Q: The target is large ribosomal subunit protein bL9 from Desulfovibrionales.

Target sequence: MKVILRSDMDNLGRLGEEVNVRPGYARNYLVPKGLAMEATPANKNAFEQERRKLQEKMDAVRADAEQVAEKLENAVVELSVRVGENEKLYGSVTSGHIADALAEQGIVIDKKKIVLENPIRSLGEFDIDVKLHPDVQTTLKVVVKRHDREEQPKEQQEEE

Starting minibinder: SEEEENALFFALINLAKRMEELLEELEESEELSEEEIEERLKEFAYEEFEEMIKYLPGYDPEYLKRLIEVVMDIVEQER

Folding the sequences together gives this model.
């Protein structure tokens, strides 16, 4: 009896391999346990349909990630931080702070997707990697500036 | 190759099915928060990943890990 393995089996073969087995072994163990399927045209067609469905879902997830990446390419995150002597930060800028700032701009992402090995501890401009999807990665511009008496005055907004 | 691609998709389809079953069990218990459920699913998926790299030698382990993460996202979206 020919079966296609749905699991890797040391004594039979590799995952996806078509092998011959005793009919009783297939009917009473392999097939009921989901370890193999009978290599019929009907079962091969059913597998191909499942493969197409999974591929379509994977493509949709990727497309969604690509849309978010496009928004991030056009975005700039500005963070105002307190500084001590020698322009060192009292604290640090984390991926959480960046994610919160993006959310204020209407871009919601999981902070775990922001690649930040070490929190930012200095002023300046930084290009931060964001891995939105295994095949979709982009960079985000993050500007860390001093927050003291230089906050954005309403006078600048009203001077028009 | 076609055989390697078939093996990959068998593995991914089986992973998705097992994750959906585990998700139903964890939600039915009502003992865990959504974050704890997600963490349990990730642990399960990475344990299955460790088995997959042994049996899918034609694929880069990092690529397999990335595909498994996509499958986890699909399962979570269909809740």
């Amino acid at each position: 009896m020919k079966v296609i393995l749905r699991s890797d089996m040391d004594n039979l073969g590799r995952l996806g391999e078509e092998v011959n087995v005793r009919p009783g072994y297939a009917r009473n163990y392999l097939v009921p346990k989901g370890l193999a399927m009978e290599a019929t045209p009907a079962n091969k067609n059913a597998f191909e349909q499942e493969r197409r469905k999974l591929q379509e879902k994977m493509d949709a997830v990727r497309a969604d990630a690509e849309q978010v990446a496009e928004k991030l390419e056009n975005a700039v995150v500005e963070l105002s931080v307190r500084v001590g002597e020698n322009e060192k930060l009292y604290g640090s800028v984390t991926s959480g702070h960046i994610a919160d700032a993006l959310a204020e701009q209407g871009i919601v992402i999981d902070k775990k997707k922001i690649v930040l090995e070490n929190p930012i501890r200095s002023l300046g401009e930084f290009d931060i990697d964001v891995k939105l999807h295994p095949d979709v990665q982009t960079t985000l511009k993050v500007v860390v500036k001093r927050h003291d008496r230089e906050e954005q005055p309403k006078e600048q907004q009203e001077e028009e | 190759s076609e055989e390697e691609e078939n093996a990959l998709f068998f593995a991914l389809i089986n992973l998705a099915k097992r994750m959906e079953e585990l998700l139903e069990e964890l939600e039915e218990s009502e003992e865990l928060s959504e974050e704890e459920i997600e963490e349990r699913l990730k642990e399960f998926a990475y344990e299955e990943f460790e088995e997959m790299i042994k049996y899918l030698p034609g694929y880069d382990p990092e690529y397999l890990k990335r595909l498994i993460e996509v499958v986890m996202d699909i399962v979570e979206q269909e809740r």

All structures and binding outcomes here are computed predictions, not measurements.

Would you expect A7V/V70A in the binder to destabilise its complex with the target?

A: Yes, the complex is likely destabilised, so the starting design remains the running best. Binder Ala7 grazes target Leu15 and Gly16, while binder Val70 rests against target Met58, His133 and Pro134. The variant cannot be placed reliably on the target. Crowding at position 7 or a cavity at position 70 could be responsible.

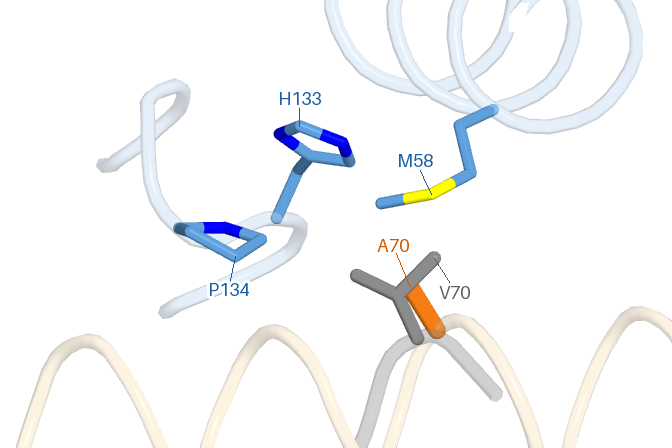
V70A beside target Met58, His133 and Pro134, with the old side chain gray, the new one orange and target residues blue. In every panel, a dashed line is a polar contact in that particular model; the discussion ignores those that don't recur across predictions.

Q: Is binding lower or higher after F10Y/N14L?

A: Lower, by prediction, and neither edit is kept. Binder Phe10 nestles among target Ile4, Arg6, Leu15, Gly16, Met37 and Phe47. Tyrosine retains only Gly16 and Phe47, perhaps because its hydroxyl fits poorly in this largely nonpolar pocket. At binder position 14, leucine trades a hydrogen bond to the target's Arg6 backbone for packing against Arg6, Leu15 and Phe47. The whole binder also shifts, and either edit could be the cause.

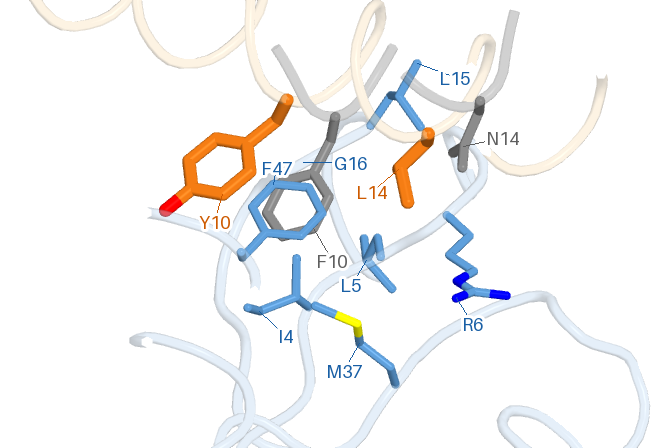
F10Y/N14L with target residues including Arg6, Leu15, Gly16 and Phe47.

Q: Is binding better after E35D/I74V, or not?

A: Better, yes, in the prediction, and this variant becomes the running best. In the binder's second helix, Asp35 forms a salt bridge with target Lys112, where glutamate has no lasting partner. In its third helix, Val74 keeps isoleucine's contacts with target Lys57 and Met58 and adds Val61. Binder Gln77 also gains a hydrogen bond to target Asp64. The shorter side chains may let the helices settle closer, though neither edit can be credited alone.

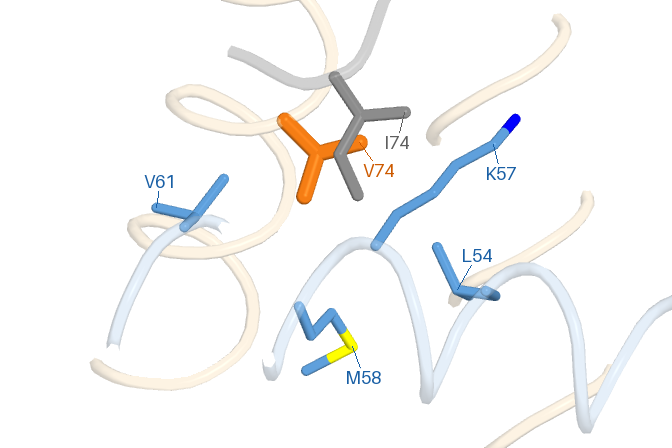
I74V with target Leu54, Lys57, Met58 and Val61.

Q: Does E38D/P57E reduce the binder's affinity for the target?

A: No, predicted affinity seems steady, and the running best stands. Shortening binder Glu38 gives up a salt bridge with target Lys112 but also ends a close approach to the negative Asp110, so the effects may cancel. In a binder loop, replacing Pro57 removes a contact with target Arg14 at little apparent cost.

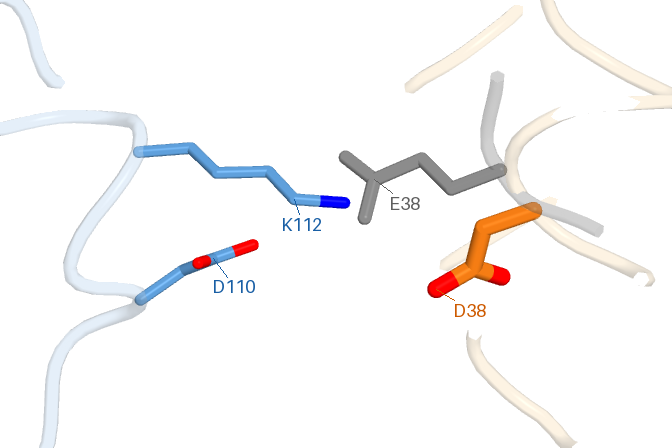
E38D with target Asp110 and Lys112.

Q: What do you predict for complex formation after I13N/P57D?

A: It is predicted to be strongly disfavoured, so both edits are dropped. Binder Ile13 lies against target Phe47 and Glu50, whereas asparagine leaves them for Leu54, and neighbouring first-helix contacts are lost. Binder Asp57 loses target Arg14, but so does Glu57 in the previous variant without evident harm. That points to the loss of hydrophobic bulk at position 13.

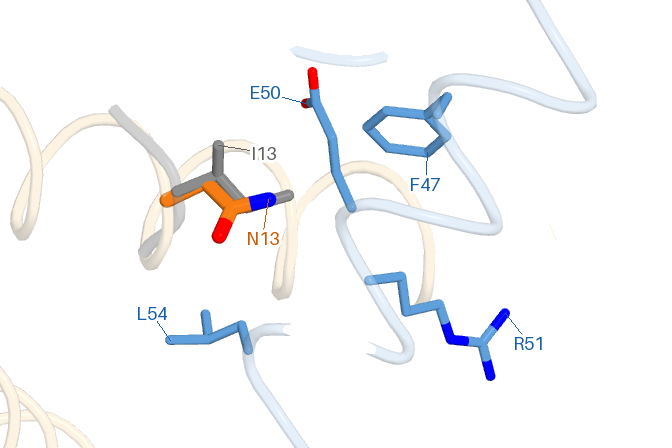
I13N with target Phe47, Glu50, Arg51 and Leu54.

Q: Would you expect I13Q/D73E to destabilise the complex?

A: Yes, the complex is likely destabilised, and the variant is set aside. Binder Gln13 reaches target Phe47, Glu50, Arg51 and Leu54, with hydrogen bonds to Glu50 and the Phe47 backbone. These may not repay the cost of taking a polar amide out of water. Lengthening binder Asp73 also breaks its salt bridge with target Lys113, so the blame may be shared.

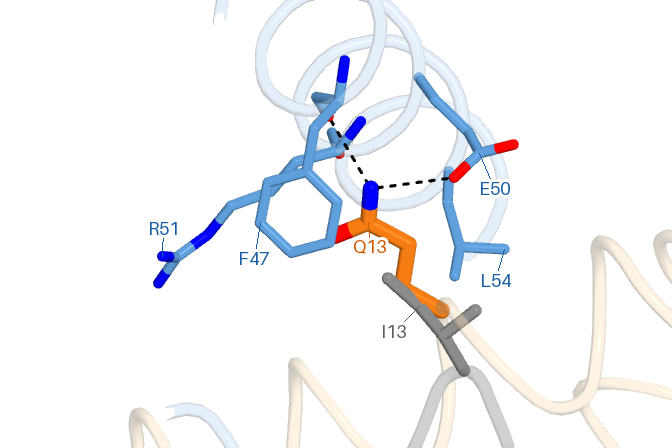
I13Q with target Phe47, Glu50, Arg51 and Leu54.

Q: Is binding lower or higher after F9L/V71M?

A: It is predicted to be much lower, and the running best is unchanged. Binder Phe9 lies against target Phe47 and Arg51, both good partners for an aromatic ring, while binder Val71 has no consistent target contact. No reliable bound arrangement emerges for the variant. Losing the ring may weaken the interface, and methionine may disturb the binder's own packing.

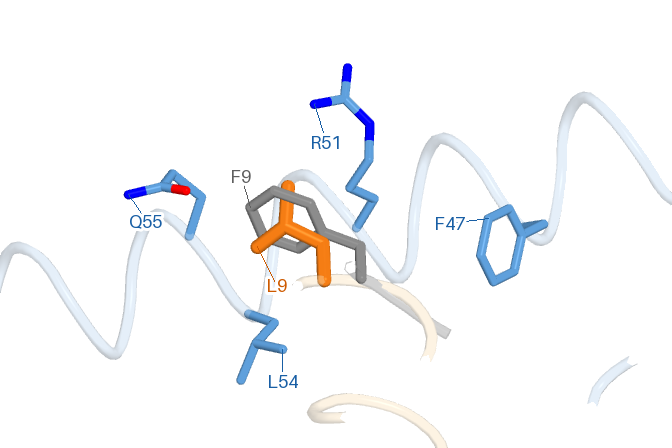
F9L with target Phe47, Arg51, Leu54 and Gln55.

Q: Is binding better after N14D/V70I, or not?

A: Not better; modelled binding is about the same, and neither edit carries forward. Binder Asp14 loses asparagine's hydrogen bond to the target's Arg6 backbone. Binder Ile70 covers target Met58, His133 and Pro134 just as valine does. The hydrogen bond may be dispensable, unless the larger isoleucine compensates for it.

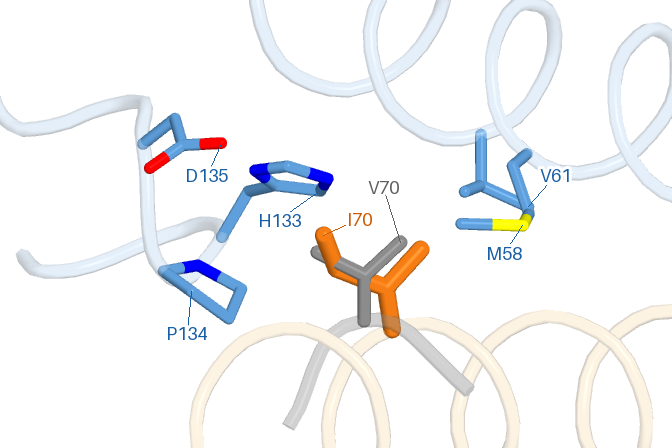
V70I with target residues including Met58, His133 and Pro134.

Q: Does Y55Q/D73M reduce affinity?

A: No, predicted affinity seems to increase, and both edits join E35D/I74V in the running best. Binder Gln55 keeps tyrosine's contact with target Asp8 and adds Leu15. Binder Met73 gives up aspartate's salt bridge with target Lys113, but retains Val61 and reaches His133. A flexible nonpolar chain may suit that patch better than a charge, although the gain could come from either edit.

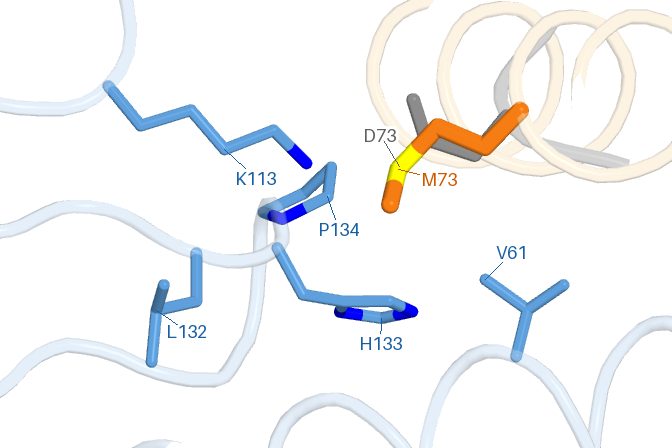
D73M with target residues including Val61, Lys113 and His133.

Q: What is the predicted effect of I13V/Q77E on complex formation?

A: Complex formation is predicted to be disfavoured, so the edits are left behind. Binder Val13 still meets target Phe47 and Glu50 and adds Arg51, but may fill the space less well, and binder Asn6 loses its hydrogen bond to that arginine. At binder position 77, glutamate loses the hydrogen bond to target Asp64 and shares that residue's negative charge. This variant alone cannot separate the effects.

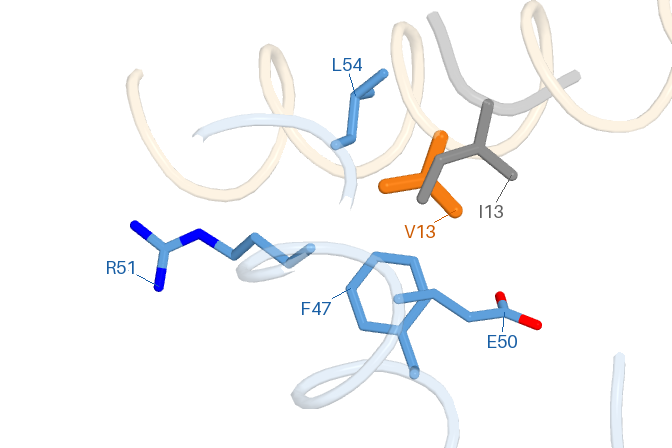
I13V with target Phe47, Glu50, Arg51 and Leu54.

Q: Would you expect F9L/K17L to destabilise the complex?

A: Yes, it is likely destabilised, and the running best holds. Binder Phe9 now lies against target Arg51 and Gln55, whereas leucine meets Phe47 and Arg51. Binder Glu5 and Asn6 both lose their polar links to that arginine. Replacing binder Lys17 removes a salt bridge with target Glu50, along with possible repulsion from Arg6. Both variants containing F9L fare worse, which suggests the ring matters without isolating it.

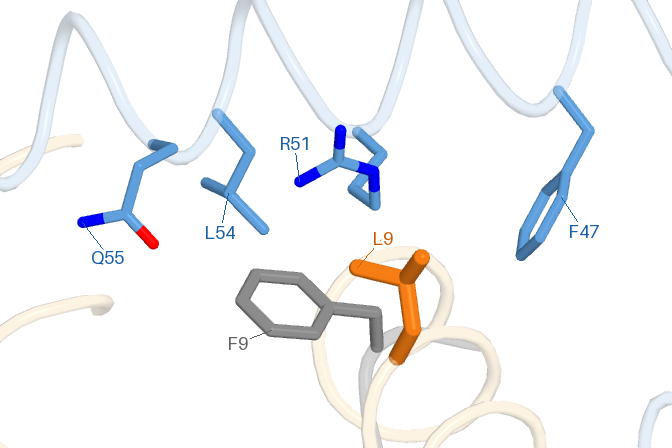
F9L with target Phe47, Arg51, Leu54 and Gln55.

Q: Is binding lower or higher after A11V/R66N?

A: Computed binding is lower, so neither edit stays. Binder Asn66 still touches target Pro134 but loses arginine's salt bridge with Asp135. Binder Val11 presses on target Leu15, which alanine only brushes, while binder Phe10 loses that leucine and binder Asn14 loses its bond to the target's Arg6 backbone. Both the missing charge and crowding are plausible causes.

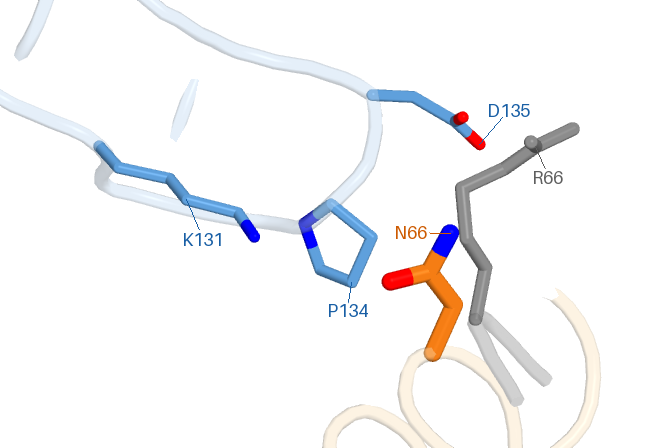
R66N with target Lys131, Pro134 and Asp135.

Q: Is binding better after E5D/L12H, or not?

A: It is predicted to be far worse, and the variant is discarded. Binder Asp5 seems too short to keep glutamate's salt bridge with target Arg51. Binder His12 leans on target Leu54, which leucine only skims. Binder Asn6 also loses its hydrogen bond to target Arg51, and binder Phe10 loses target Leu15 and Gly16, suggesting that the pair unseats the first helix.

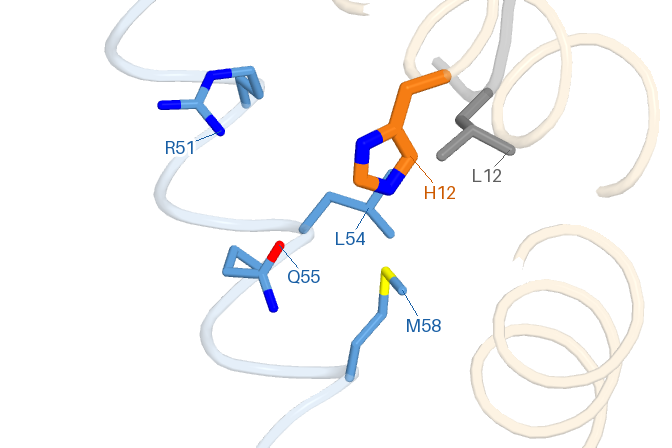
L12H with target Arg51, Leu54, Gln55 and Met58.

Q: Does V70T/E78D reduce affinity?

A: No, modelled affinity seems steady, leaving the running best in place. Binder Thr70, close to valine in shape, keeps target Met58 and His133 but loses Pro134. Binder Asp78 packs less against target Lys57 than glutamate does, yet preserves the salt bridge, which may be enough.

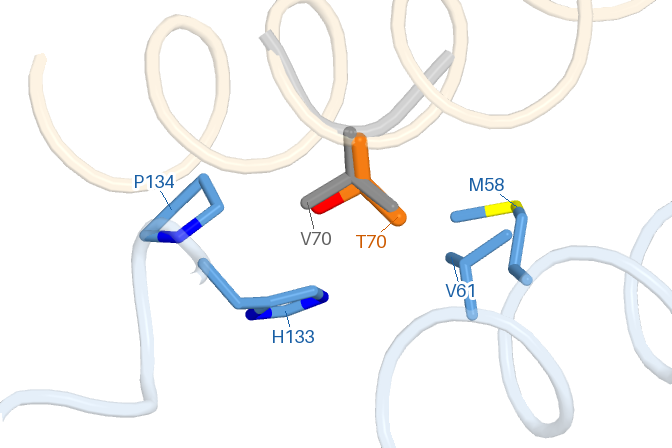
V70T with target Met58, Val61, His133 and Pro134.

Q: What do you predict for complex formation after L67R/Q77E?

A: It is predicted to be essentially unaffected, and the edits are not adopted. Binder Leu67 hardly reaches target Met58, whereas arginine forms a salt bridge with Asp135. Binder Glu77 again lacks the hydrogen bond to target Asp64. The gain and loss may cancel, or both may be small, which would implicate I13V in the earlier decline with Q77E.

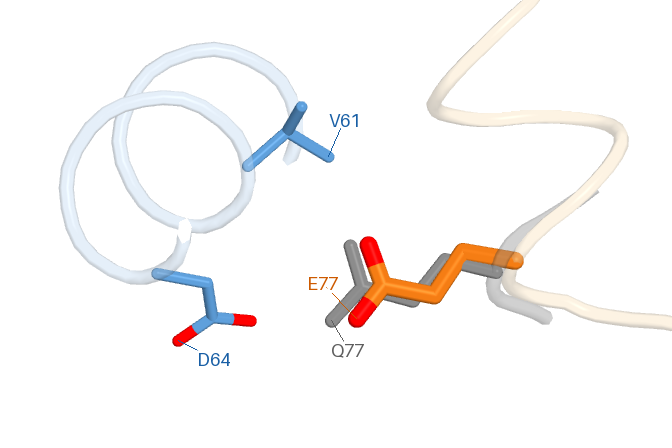
Q77E with target Val61 and Asp64.

Q: Would you expect E69M/V70T to destabilise the complex?

A: No, its stability likely stays the same, and the running best is retained. Binder Met69 rests on target Pro134 as glutamate does, so that contact seems not to need a charge. Binder Thr70 keeps only target Met58 here, and binder Val71 moves against the same residue, perhaps compensating.

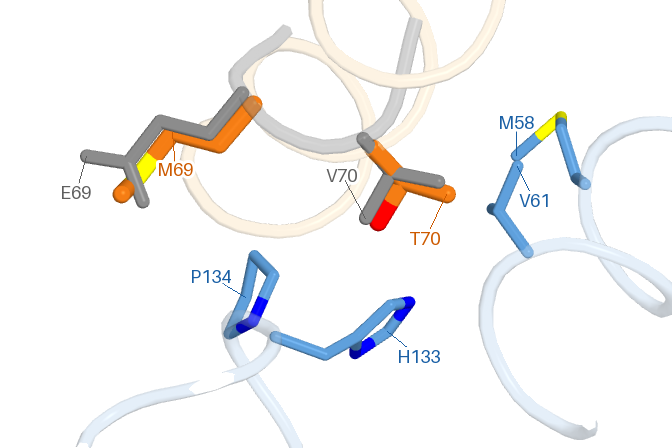
E69M/V70T with target Met58, Val61, His133 and Pro134.

Q: Is binding lower or higher after L67R/V70T?

A: Neither; predicted binding is essentially the same, so the edits are not kept. Binder Arg67 again pairs with target Asp135, while binder Thr70 holds target Met58 and His133 without Pro134. Other contacts come and go. An added salt bridge need not help, perhaps because exposed charges are already well satisfied by water.

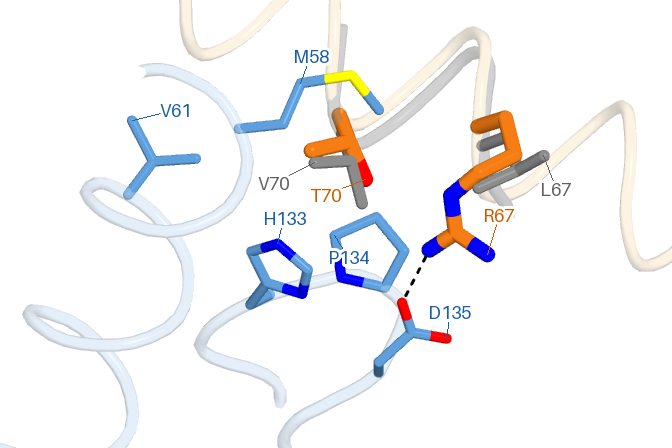
L67R/V70T with target residues including Met58, His133, Pro134 and Asp135.

Q: Is binding better after V74I/E78Q, or not?

A: Not better; it is predicted to be about unchanged, and the running best stays. Restoring binder Ile74 loses target Val61 but keeps Lys57 and Met58. Binder Gln78 gives up the salt bridge with target Lys57. Neither lost contact appears essential, which cautions against crediting valine alone for the gain from E35D/I74V.

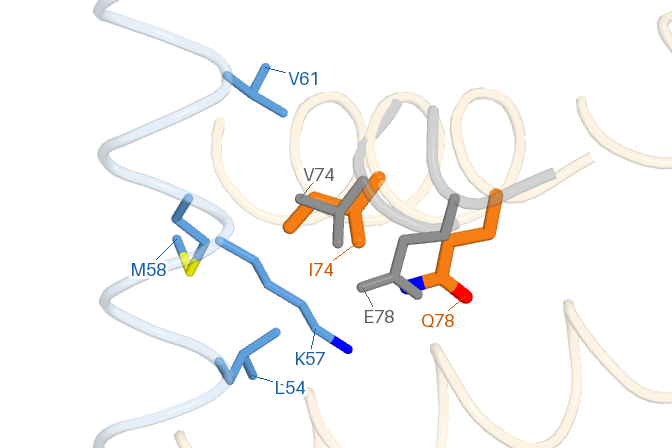
V74I/E78Q with target Leu54, Lys57, Met58 and Val61.

Q: Which design is best overall?

A: The one carrying E35D/Y55Q/D73M/I74V. Its predicted binding is far better than the starting design's, and its interface is modelled with confidence.

Final sequence: SEEEENALFFALINLAKRMEELLEELEESEELSEDEIEERLKEFAYEEFEEMIKQLPGYDPEYLKRLIEVVMMVVEQER

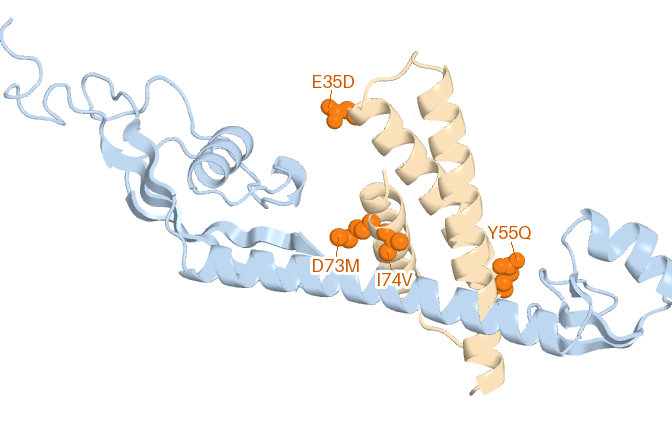
The final complex, with the target pale blue, the binder pale orange and side chains that differ from the start as orange spheres.

Q: What does this target want from a binder?

A: The predictions favour a snug hydrophobic face on the binder's first helix: Phe10 in the pocket around target Leu15, Met37 and Phe47, Ile13 against target Phe47, and aromatic Phe9 beside target Arg51. Binder Glu5 and Asn6 add polar links to that arginine.

On the binder's third helix, they favour nonpolar Met73 and Val74 over the patch formed by target Met58, Val61 and His133, with binder Arg66 paired to target Asp135. The binder's second helix contributes Asp35 near target Lys112 and Gln55 near target Asp8 and Leu15. Binder position 70 accepts valine, isoleucine or threonine, and positions 67, 69 and 78 also appear tolerant.

The predictions argue against polar or smaller residues at binder position 13, losing the ring at 9, adding a hydroxyl at 10, shortening Glu5, histidine at 12, extra bulk at 7 or 11, and alanine at 70. Because the edits come in pairs, each preference is an inference. Together they favour preserving the first helix's fit and seeking gains on the other two.